# Substitutions in a nanobody against an Escherichia coli Ig-like domain

The starting design is a nanobody modelled with its CDR3 loop running along a strand of its target, an Ig-like domain-containing protein from Escherichia coli. Its CDR2 loop rests on the neighbouring surface. All structures and binding effects here come from computation, with none measured.

Target sequence: PASASVKVGATTTLTFTVKPDGASDKAISVHSSDPQTATVTLNGLVATVKGVKQGSVSIVGMTADGNFVAVAAVAVSAAG

Starting nanobody: QVQLQESGGGLVQAGGSLRLSCAASGRTDSLILVGWFRQAPGKEREFVAAIVLSVGPTKYVDSVKGRFTISRDNSKNTVYLEMNSLKPEDTAVYYCGASVLREAPIPRQSYYNYWGQGTQVTVSS

Backbone model:
């Protein structure tokens, strides 16, 4: 997924697809570019993004071997 | 639209250290990934290290792990390669490259959209 939106206090999910180059490298890590705007947690290849403060962030997924990167833009909008 | 300029290369004895800089200018807000590659005479350009600018994760080629550190400044417009414990086999022209692609294989040079002109690093024995 290239982008998502979420309201402050809500969550949404992103699913990262691991390309088959080096199929044994399916583990990923995820990172928020600003956890004070949105936080992220990971279960398998599915990241749960929680909106914290209005703004925008990048959520970056990277394979454990560091060979592949994918970036999703997340917009956090006000709760009301 | 993006210009990259390397600096910091030079001559150093084995065991020594150098710090390379890659300064980005132009429309730098679109950059996702900055990497260092090197090319020794008669060889193909090979991946050295990369950093994901927005969040900081890094990737290194195995031969430099523990010796080289890639980092970025707070503005994300300058990326550094700190090279310690240098060996003669590290001798090469070092190039920085930058990618704007939202999905990329990190060590693949064809996925980097912008390149600098290179800086020579020579490690004498």
């Amino acid at each position: 997924p290239a982008s998502a939106s979420v309201k402050v206090g809500a969550t949404t999910t992103l699913t990262f697809t691991v390309k088959p180059d080096g199929a044994s490298d399916k583990a990923i890590s995820v990172h928020s570019s600003d956890p004070q705007t949105a936080t992220v947690t990971l279960n398998g290849l599915v990241a749960t993004v929680k909106g914290v403060k209005q703004g925008s962030v990048s959520i970056v997924g990277m394979t454990a071997d560091g060979n592949f990167v994918a970036v999703a833009a997340v917009a956090v909008s006000a709760a009301g | 639209q993006v210009q990259l300029q390397e600096s910091g290369g030079g001559l150093v004895q084995a065991g020594g250290s150098l710090r390379l800089s890659c300064a980005a200018s132009g429309r730098t807000d679109s950059l996702i990934l900055v990497g260092w590659f090197r090319q020794a005479p008669g060889k193909e350009r090979e991946f050295v290290a990369a950093i994901v600018l927005s969040v900081g994760p890094t990737k290194y080629v195995d031969s430099v792990k523990g010796r080289f550190t890639i980092s970025r400044d707070n503005s994300k417009n300058t990326v550094y390669l700190e090279m310690n414990s240098l060996k003669p086999e590290d001798t090469a022209v070092y190039y920085c490259g930058a990618s704007v692609l939202r999905e990329a294989p990190i060590p693949r040079q064809s996925y980097y959209n912008y390149w600098g002109q290179g800086t020579q690093v020579t490690v004498s024995s």

Numbering is sequential along each chain and follows no antibody scheme. CDR3 pairs its backbone with target Asn67, Val69 and Val71, while CDR2 covers target His31, Val60 and Met62. Each trial changes the nanobody and is compared with the baseline, the best design so far, which begins as the starting design.

## Trial 1: arginine 102 to glutamate, alanine 104 to lysine

Arg102 and Ala104 form backbone hydrogen bonds with target Val71 and Val69, respectively. What do the new charges do?

Prediction: The variant scores below the baseline and has no reliable pose. Charged groups may sit poorly in this arrangement beside the target's valines, but neither substitution is tested alone.

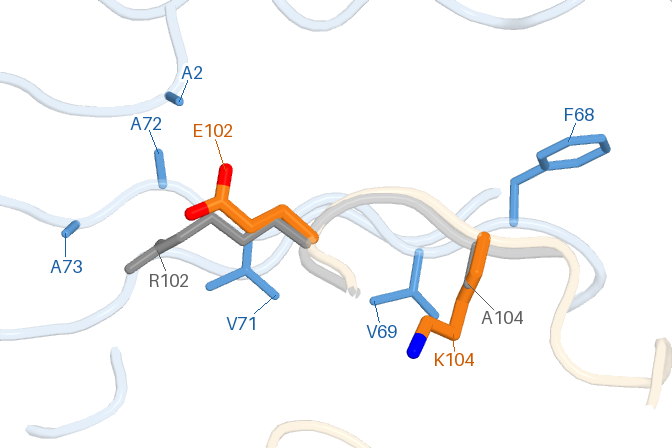
Glu102 and Lys104 near target Val69 and Val71, with old side chains gray, new ones orange and target residues blue. Dashes in these pictures mark polar contacts in a single prediction; the description keeps to bonds found in a majority of the models.

## Trial 2: isoleucine 32 to leucine, serine 54 to threonine

Ile32, in CDR1, rests on target Val71, and Ser54 grazes target Ser33, Ser58 and Val60. Do close chemical relatives make a difference?

Prediction: Predicted affinity holds steady, and the baseline stays. Leu32 keeps its contact and joins the nanobody's Val52 in reaching target Val69, while Thr54 remains peripheral. Such similar side chains probably do much the same job.

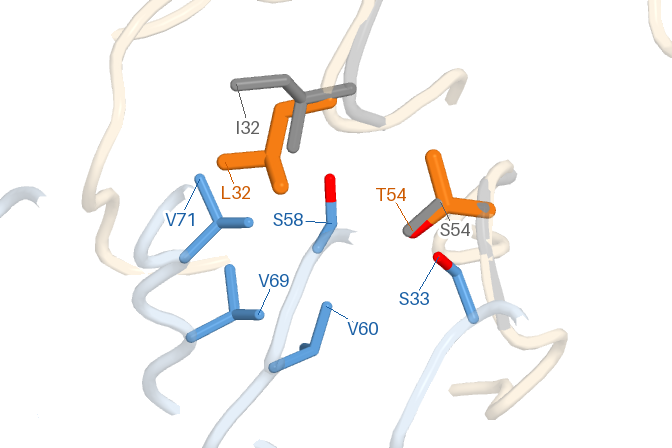
Leu32 and Thr54 with target Ser33, Val60, Val69 and Val71.

## Trial 3: isoleucine 32 to methionine, isoleucine 106 to phenylalanine

Ile32 touches target Val71. Ile106 lies against target Met62, Asn67, Phe68 and Val69, bonding to the Asn67 backbone. How do other hydrophobic shapes fare?

Prediction: This is expected to be a weaker binder, with no dependable placement. A ring may crowd the closely surrounded position 106, though methionine could also contribute.

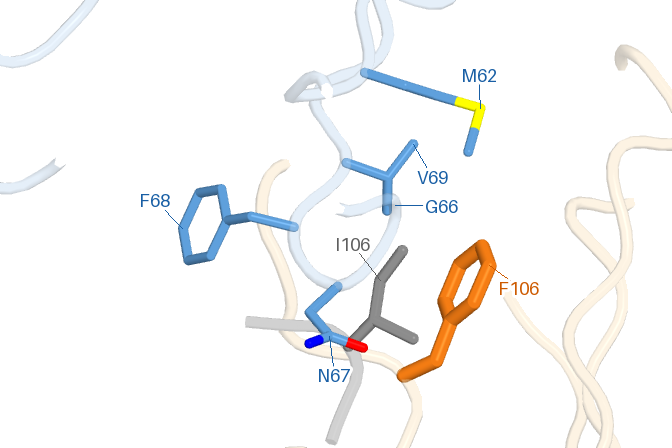
Phe106 beside target Met62, Asn67, Phe68 and Val69.

## Trial 4: glutamate 103 to tyrosine, isoleucine 106 to tryptophan

Glu103 leans on target Phe68 and Ala70, and Ile106 meets Phe68 too. What happens with aromatic rings at both positions?

Prediction: Predicted affinity falls, and the pose is uncertain. Rings can stack against phenylalanine, but their bulk may keep CDR3 from approaching closely enough to pair with the target strand.

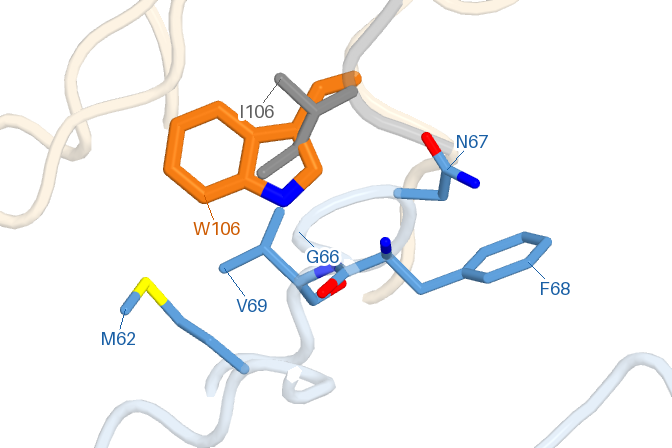
Trp106 with target Met62, Phe68 and Val69.

## Trial 5: lysine 59 to tyrosine, proline 107 to leucine

Lys59 hydrogen-bonds to target Asn67 and the Asp65 backbone and touches Gly66, while Pro107 sits against Asn67. How does this target loop respond to the pair?

Prediction: The design comes out behind in the prediction, without a trustworthy pose. Losing lysine's hydrogen-bonding amine or proline's hold on the loop shape could explain it.

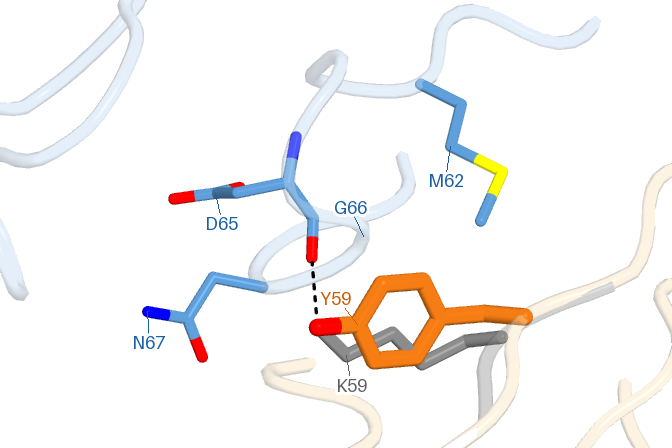
Tyr59 near target Asp65, Gly66 and Asn67.

## Trial 6: arginine 102 to lysine, isoleucine 106 to arginine

Arg102 pairs with the backbone of target Val71, and Ile106 contacts target Met62, Phe68 and Val69. What follows when both carry positive charge?

Prediction: Predicted affinity decreases, and no clear binding arrangement emerges. Lysine preserves the existing charge, so the likelier cause is a long, charged arginine among the hydrophobic neighbours of position 106.

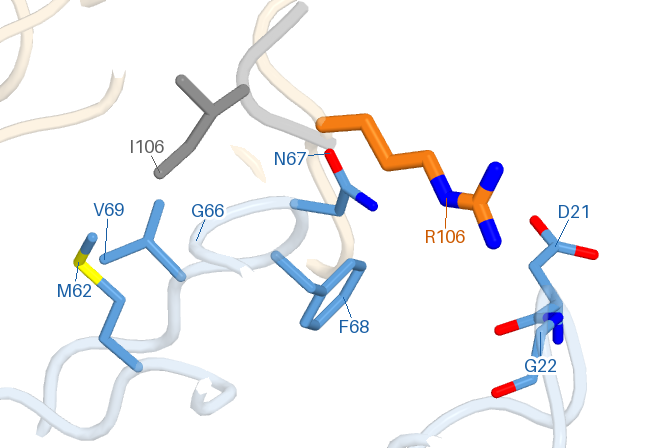
Arg106, laid onto the earlier design's pose, near target Met62, Phe68 and Val69.

## Trial 7: glutamate 103 to alanine, isoleucine 106 to valine

Glu103 contacts target Phe68 and Ala70, while Ile106 extends to target Met62. What is the effect of shortening both?

Prediction: The variant scores level with the baseline, which is kept. Ala103 retains its contacts, and Val106 keeps its backbone bond while trading target Met62 for Gly66. The nanobody's Leu33 also reaches target Val69. A compact, branched side chain seems sufficient at 106.

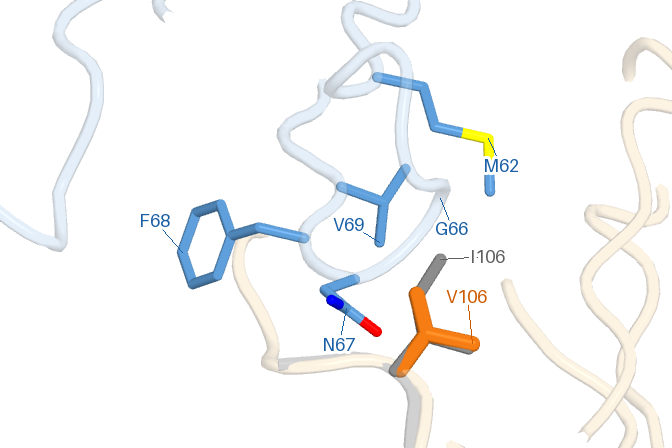
Val106 among target Gly66, Asn67, Phe68 and Val69.

## Trial 8: valine 52 to proline, valine 55 to leucine

Both CDR2 valines touch target Val60, and Val55 also meets target His31 and Ser33. How does reshaping this patch play out?

Prediction: A weaker binder is expected, and its placement is unresolved. Proline could distort the backbone at 52, or leucine could be too long at 55.

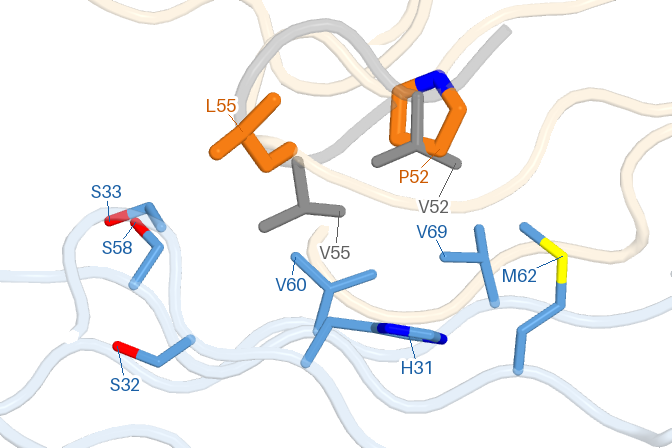
Pro52 and Leu55 near target His31, Ser33 and Val60.

## Trial 9: arginine 102 to isoleucine, glutamate 103 to leucine

Arg102 bonds to the backbone of target Val71, and Glu103 rests on target Phe68 and Ala70. What if both become hydrophobic?

Prediction: The pair scores below the baseline and yields no convincing pose. The contacts do not explain this, and the result cannot be assigned to either substitution.

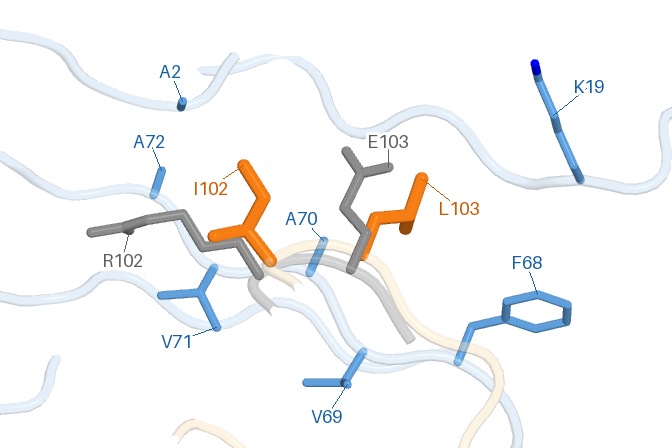
Ile102 and Leu103 with target Phe68, Ala70 and Val71.

## Trial 10: arginine 102 to phenylalanine, proline 105 to glycine

Arg102 holds target Val71 through its backbone, while Pro105 lies on target Phe68. What comes of a ring at one site and a flexible residue at the other?

Prediction: Predicted affinity is about unchanged, so the baseline stands. Phe102 keeps the backbone bond and adds packing against Val71. Gly105 only brushes the target, nanobody Glu103 loses Phe68, and nanobody Val52 shifts from target Val60 to Val69. Gains and losses may cancel.

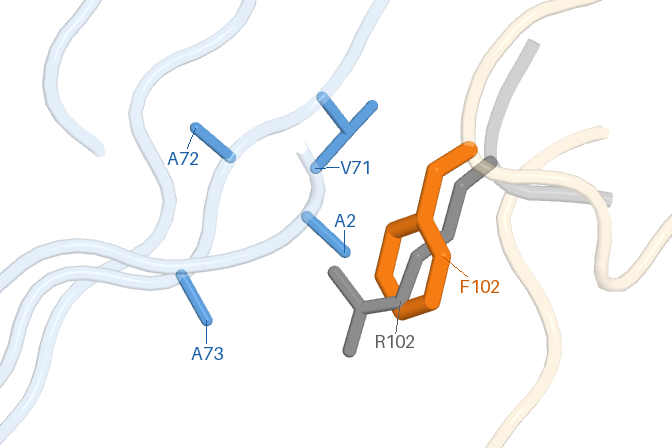
Phe102 beside target Ala2, Val71 and Ala73.

## Trial 11: serine 54 to arginine, valine 55 to proline

Ser54 skims target Ser33, Ser58 and Val60, while Val55 sits against target His31, Ser33 and Val60. How does CDR2 take these substitutions?

Prediction: The design ties with the baseline and is not adopted. Arg54 stays peripheral, and Pro55 keeps valine's contacts and adds target Ser32, suggesting that a compact residue fits here. Elsewhere, nanobody Ile32 and Ile106 lose target Val71 and Met62, respectively.

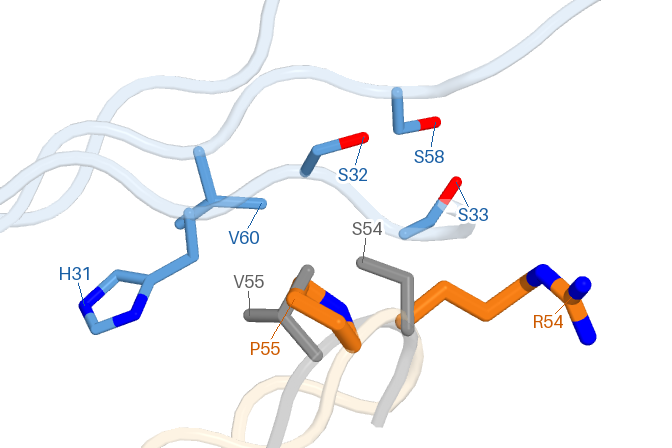
Arg54 and Pro55 with target His31, Ser32, Ser33 and Val60.

## Trial 12: isoleucine 106 to tyrosine, proline 107 to leucine

Ile106 and Pro107 both touch target Asn67, and Ile106 also meets target Met62, Phe68 and Val69. What do larger residues do here?

Prediction: Predicted affinity falls, with no secure pose. This fits crowding at 106, although removing proline may also loosen the loop.

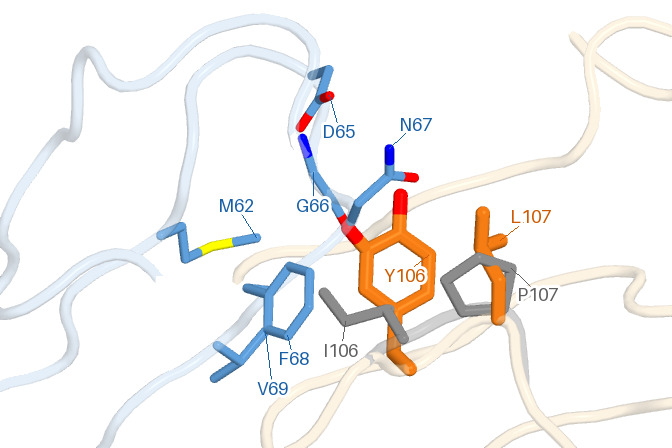
Tyr106 and Leu107 near target Met62, Asn67 and Phe68.

## Trial 13: valine 55 to phenylalanine, proline 107 to leucine

Val55 contacts target His31, Ser33 and Val60, and Pro107 contacts target Asn67. What happens when each loop gains hydrophobic bulk?

Prediction: The variant comes out behind in the prediction and cannot be placed reliably. Position 55 may lack room for phenylalanine, but Leu107 also appeared in earlier losing pairs and is equally suspect.

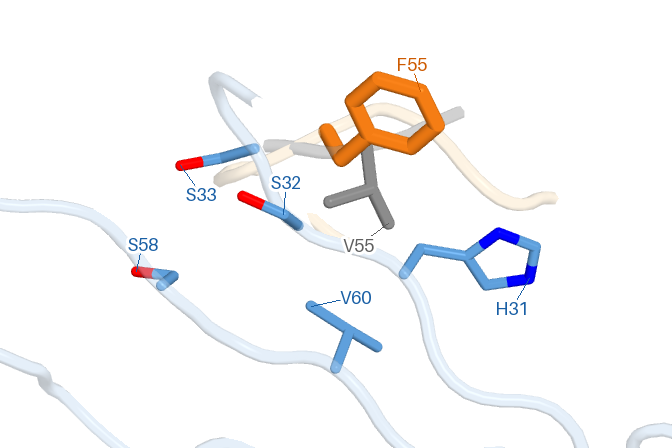
Phe55 near target His31, Ser33 and Val60.

## Trial 14: glutamate 103 to isoleucine, alanine 104 to methionine

Glu103 touches target Phe68 and Ala70, and Ala104 pairs with the backbone of target Val69. Does a more hydrophobic stretch matter?

Prediction: Binding is expected to be similar, leaving the baseline in place. Ile103 keeps only Ala70, Met104 preserves the backbone bond, and nanobody Ile106 loses target Met62. Methionine adds no packing, which may explain why its extra length brings nothing.

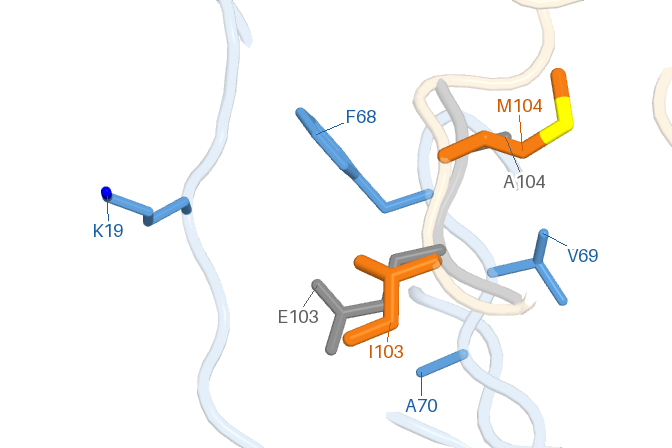
Ile103 and Met104 beside target Phe68, Val69 and Ala70.

## Trial 15: valine 55 to leucine, isoleucine 106 to tryptophan

Val55 rests on target His31, Ser33 and Val60, and Ile106 on target Met62, Asn67, Phe68 and Val69. How do these enlargements behave together?

Prediction: Predicted affinity decreases, and the pose is again doubtful. Both substitutions have appeared in other losing pairs, consistent with limited space at either site or both.

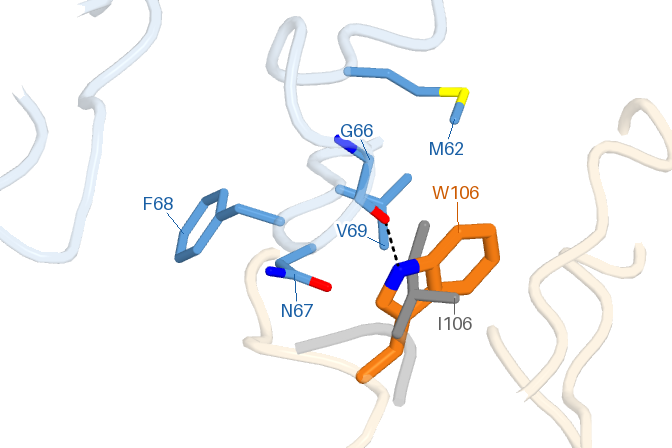
Trp106 near target Met62, Asn67, Phe68 and Val69.

## Trial 16: glutamate 103 to arginine, proline 105 to arginine

Glu103 and Pro105 both lean on target Phe68, and Glu103 also touches target Ala70. What do arginines do at these positions?

Prediction: The design comes out ahead in the prediction and becomes the baseline, carrying both arginines forward. Arg103 keeps Ala70 and hydrogen-bonds to the backbone of target Thr17, while Arg105 makes only glancing contact. Nanobody Lys59 gains packing on target Asn67, and Ile106 loses Met62 and Phe68. Arginine's long reach to polar partners may help, though neither substitution is isolated.

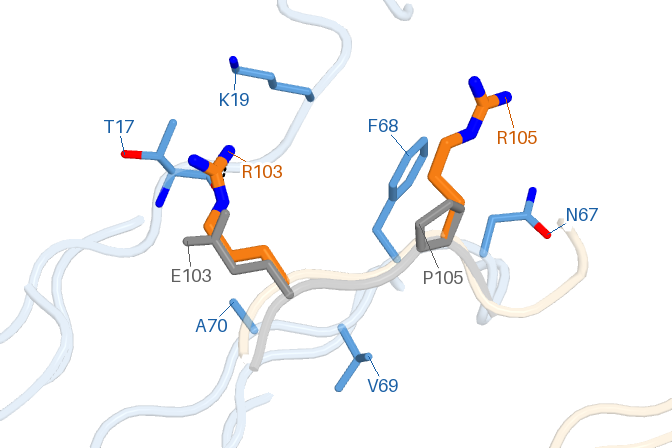
Arg103 and Arg105 with target Thr17, Lys19, Phe68 and Ala70.

## Trial 17: arginine 102 to leucine, isoleucine 106 to valine

In the new baseline, Arg102 bonds to the backbones of target Ala2 and Val71, and Ile106 contacts target Asn67 and Val69. How do smaller, nonpolar residues compare?

Prediction: Predicted affinity hardly moves, and neither substitution is kept. Leu102 gives up the Ala2 bond but packs against Val71, perhaps an even exchange. Val106 adds target Gly66 and Phe68, and the strand pairing survives.

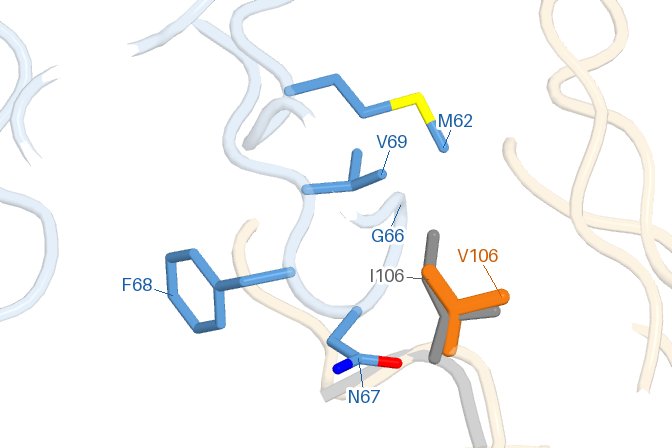
Val106 beside target Gly66, Asn67, Phe68 and Val69.

## Trial 18: valine 52 to glutamine, arginine 103 to glutamate

Val52 touches target Val60, while Arg103 bonds to target Thr17 and rests on Ala70. What follows from restoring glutamate alongside a polar residue at 52?

Prediction: The variant scores about even with the baseline, which remains. Gln52 still meets Val60, and Glu103 exchanges the Thr17 bond for contact with target Phe68. Nanobody Arg105 reaches target Lys19, while Pro57 loses target His31. The Thr17 bond appears dispensable, unless other changes mask its loss.

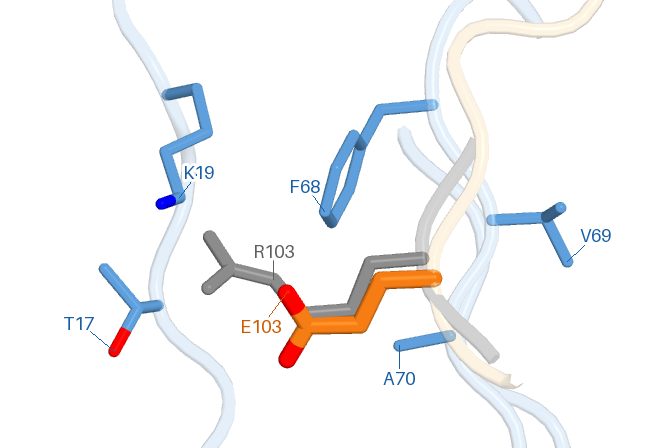
Glu103 with target Thr17, Lys19, Phe68 and Ala70.

## Trial 19: proline 57 to leucine, arginine 102 to isoleucine

Pro57 lies against target His31 and Met62, and Arg102 bonds to the backbones of target Ala2 and Val71. What do branched hydrophobic residues bring?

Prediction: Predicted affinity rises sharply, and both substitutions enter the baseline. Leu57 keeps proline's partners, and Ile102 packs against Ala2 while retaining the Val71 bond. Leucine may fill its site better, and isoleucine favors an extended strand. However, Ile102 also belonged to the losing pair in trial 9, so the credit cannot be divided.

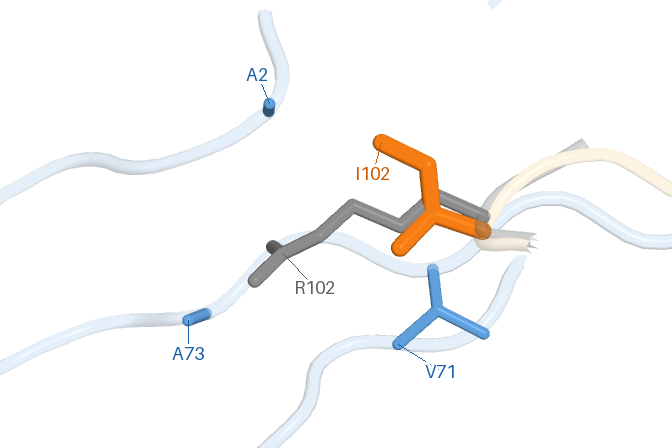
Ile102 beside target Ala2, Val71 and Ala73.

## The resulting design

The best design is that of trial 19, combining proline 57 to leucine, arginine 102 to isoleucine, glutamate 103 to arginine and proline 105 to arginine. It is expected to be a much stronger binder than the start, with moderate confidence in the modelled interface.

Final nanobody: QVQLQESGGGLVQAGGSLRLSCAASGRTDSLILVGWFRQAPGKEREFVAAIVLSVGLTKYVDSVKGRFTISRDNSKNTVYLEMNSLKPEDTAVYYCGASVLIRARIPRQSYYNYWGQGTQVTVSS

Here Arg105 forms a salt bridge with target Asp21 and a hydrogen bond to the target Lys19 backbone. Both new arginines lie against target Phe68.

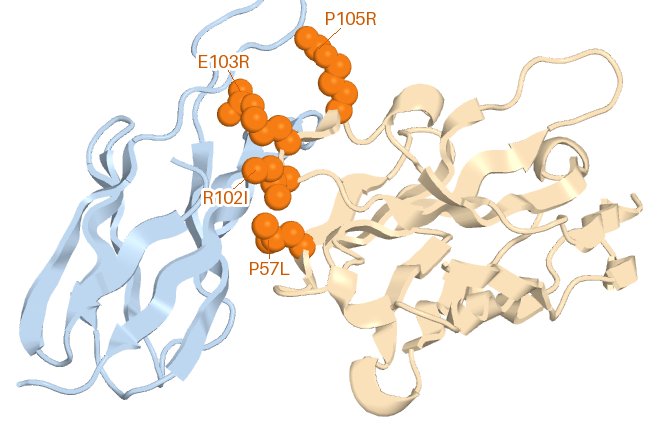
The whole final complex, with the target pale blue, the nanobody pale orange and side chains that differ from the start as orange spheres.

## What this target wants from a binder

The predictions favor a CDR3 whose positions 102, 104 and 106 pair backbone to backbone with target Val71, Val69 and Asn67. Hydrophobic residues can suit 102, alanine suffices at 104, and 106 does best with isoleucine or valine. Arginines at 103 and 105 can cover target Phe68 while reaching polar partners beyond it, though 103 tolerates several alternatives.

In CDR2, the predictions favor a compact residue at 55 against target His31 and Val60, leucine at 57 against His31 and Met62, and lysine at 59 bonding to the target's Asp65 to Asn67 loop.

They disfavor aromatic rings or arginine at 106, leucine or phenylalanine at 55, and leucine in place of Pro107. Because every trial combines substitutions, these preferences remain inferences from pairs.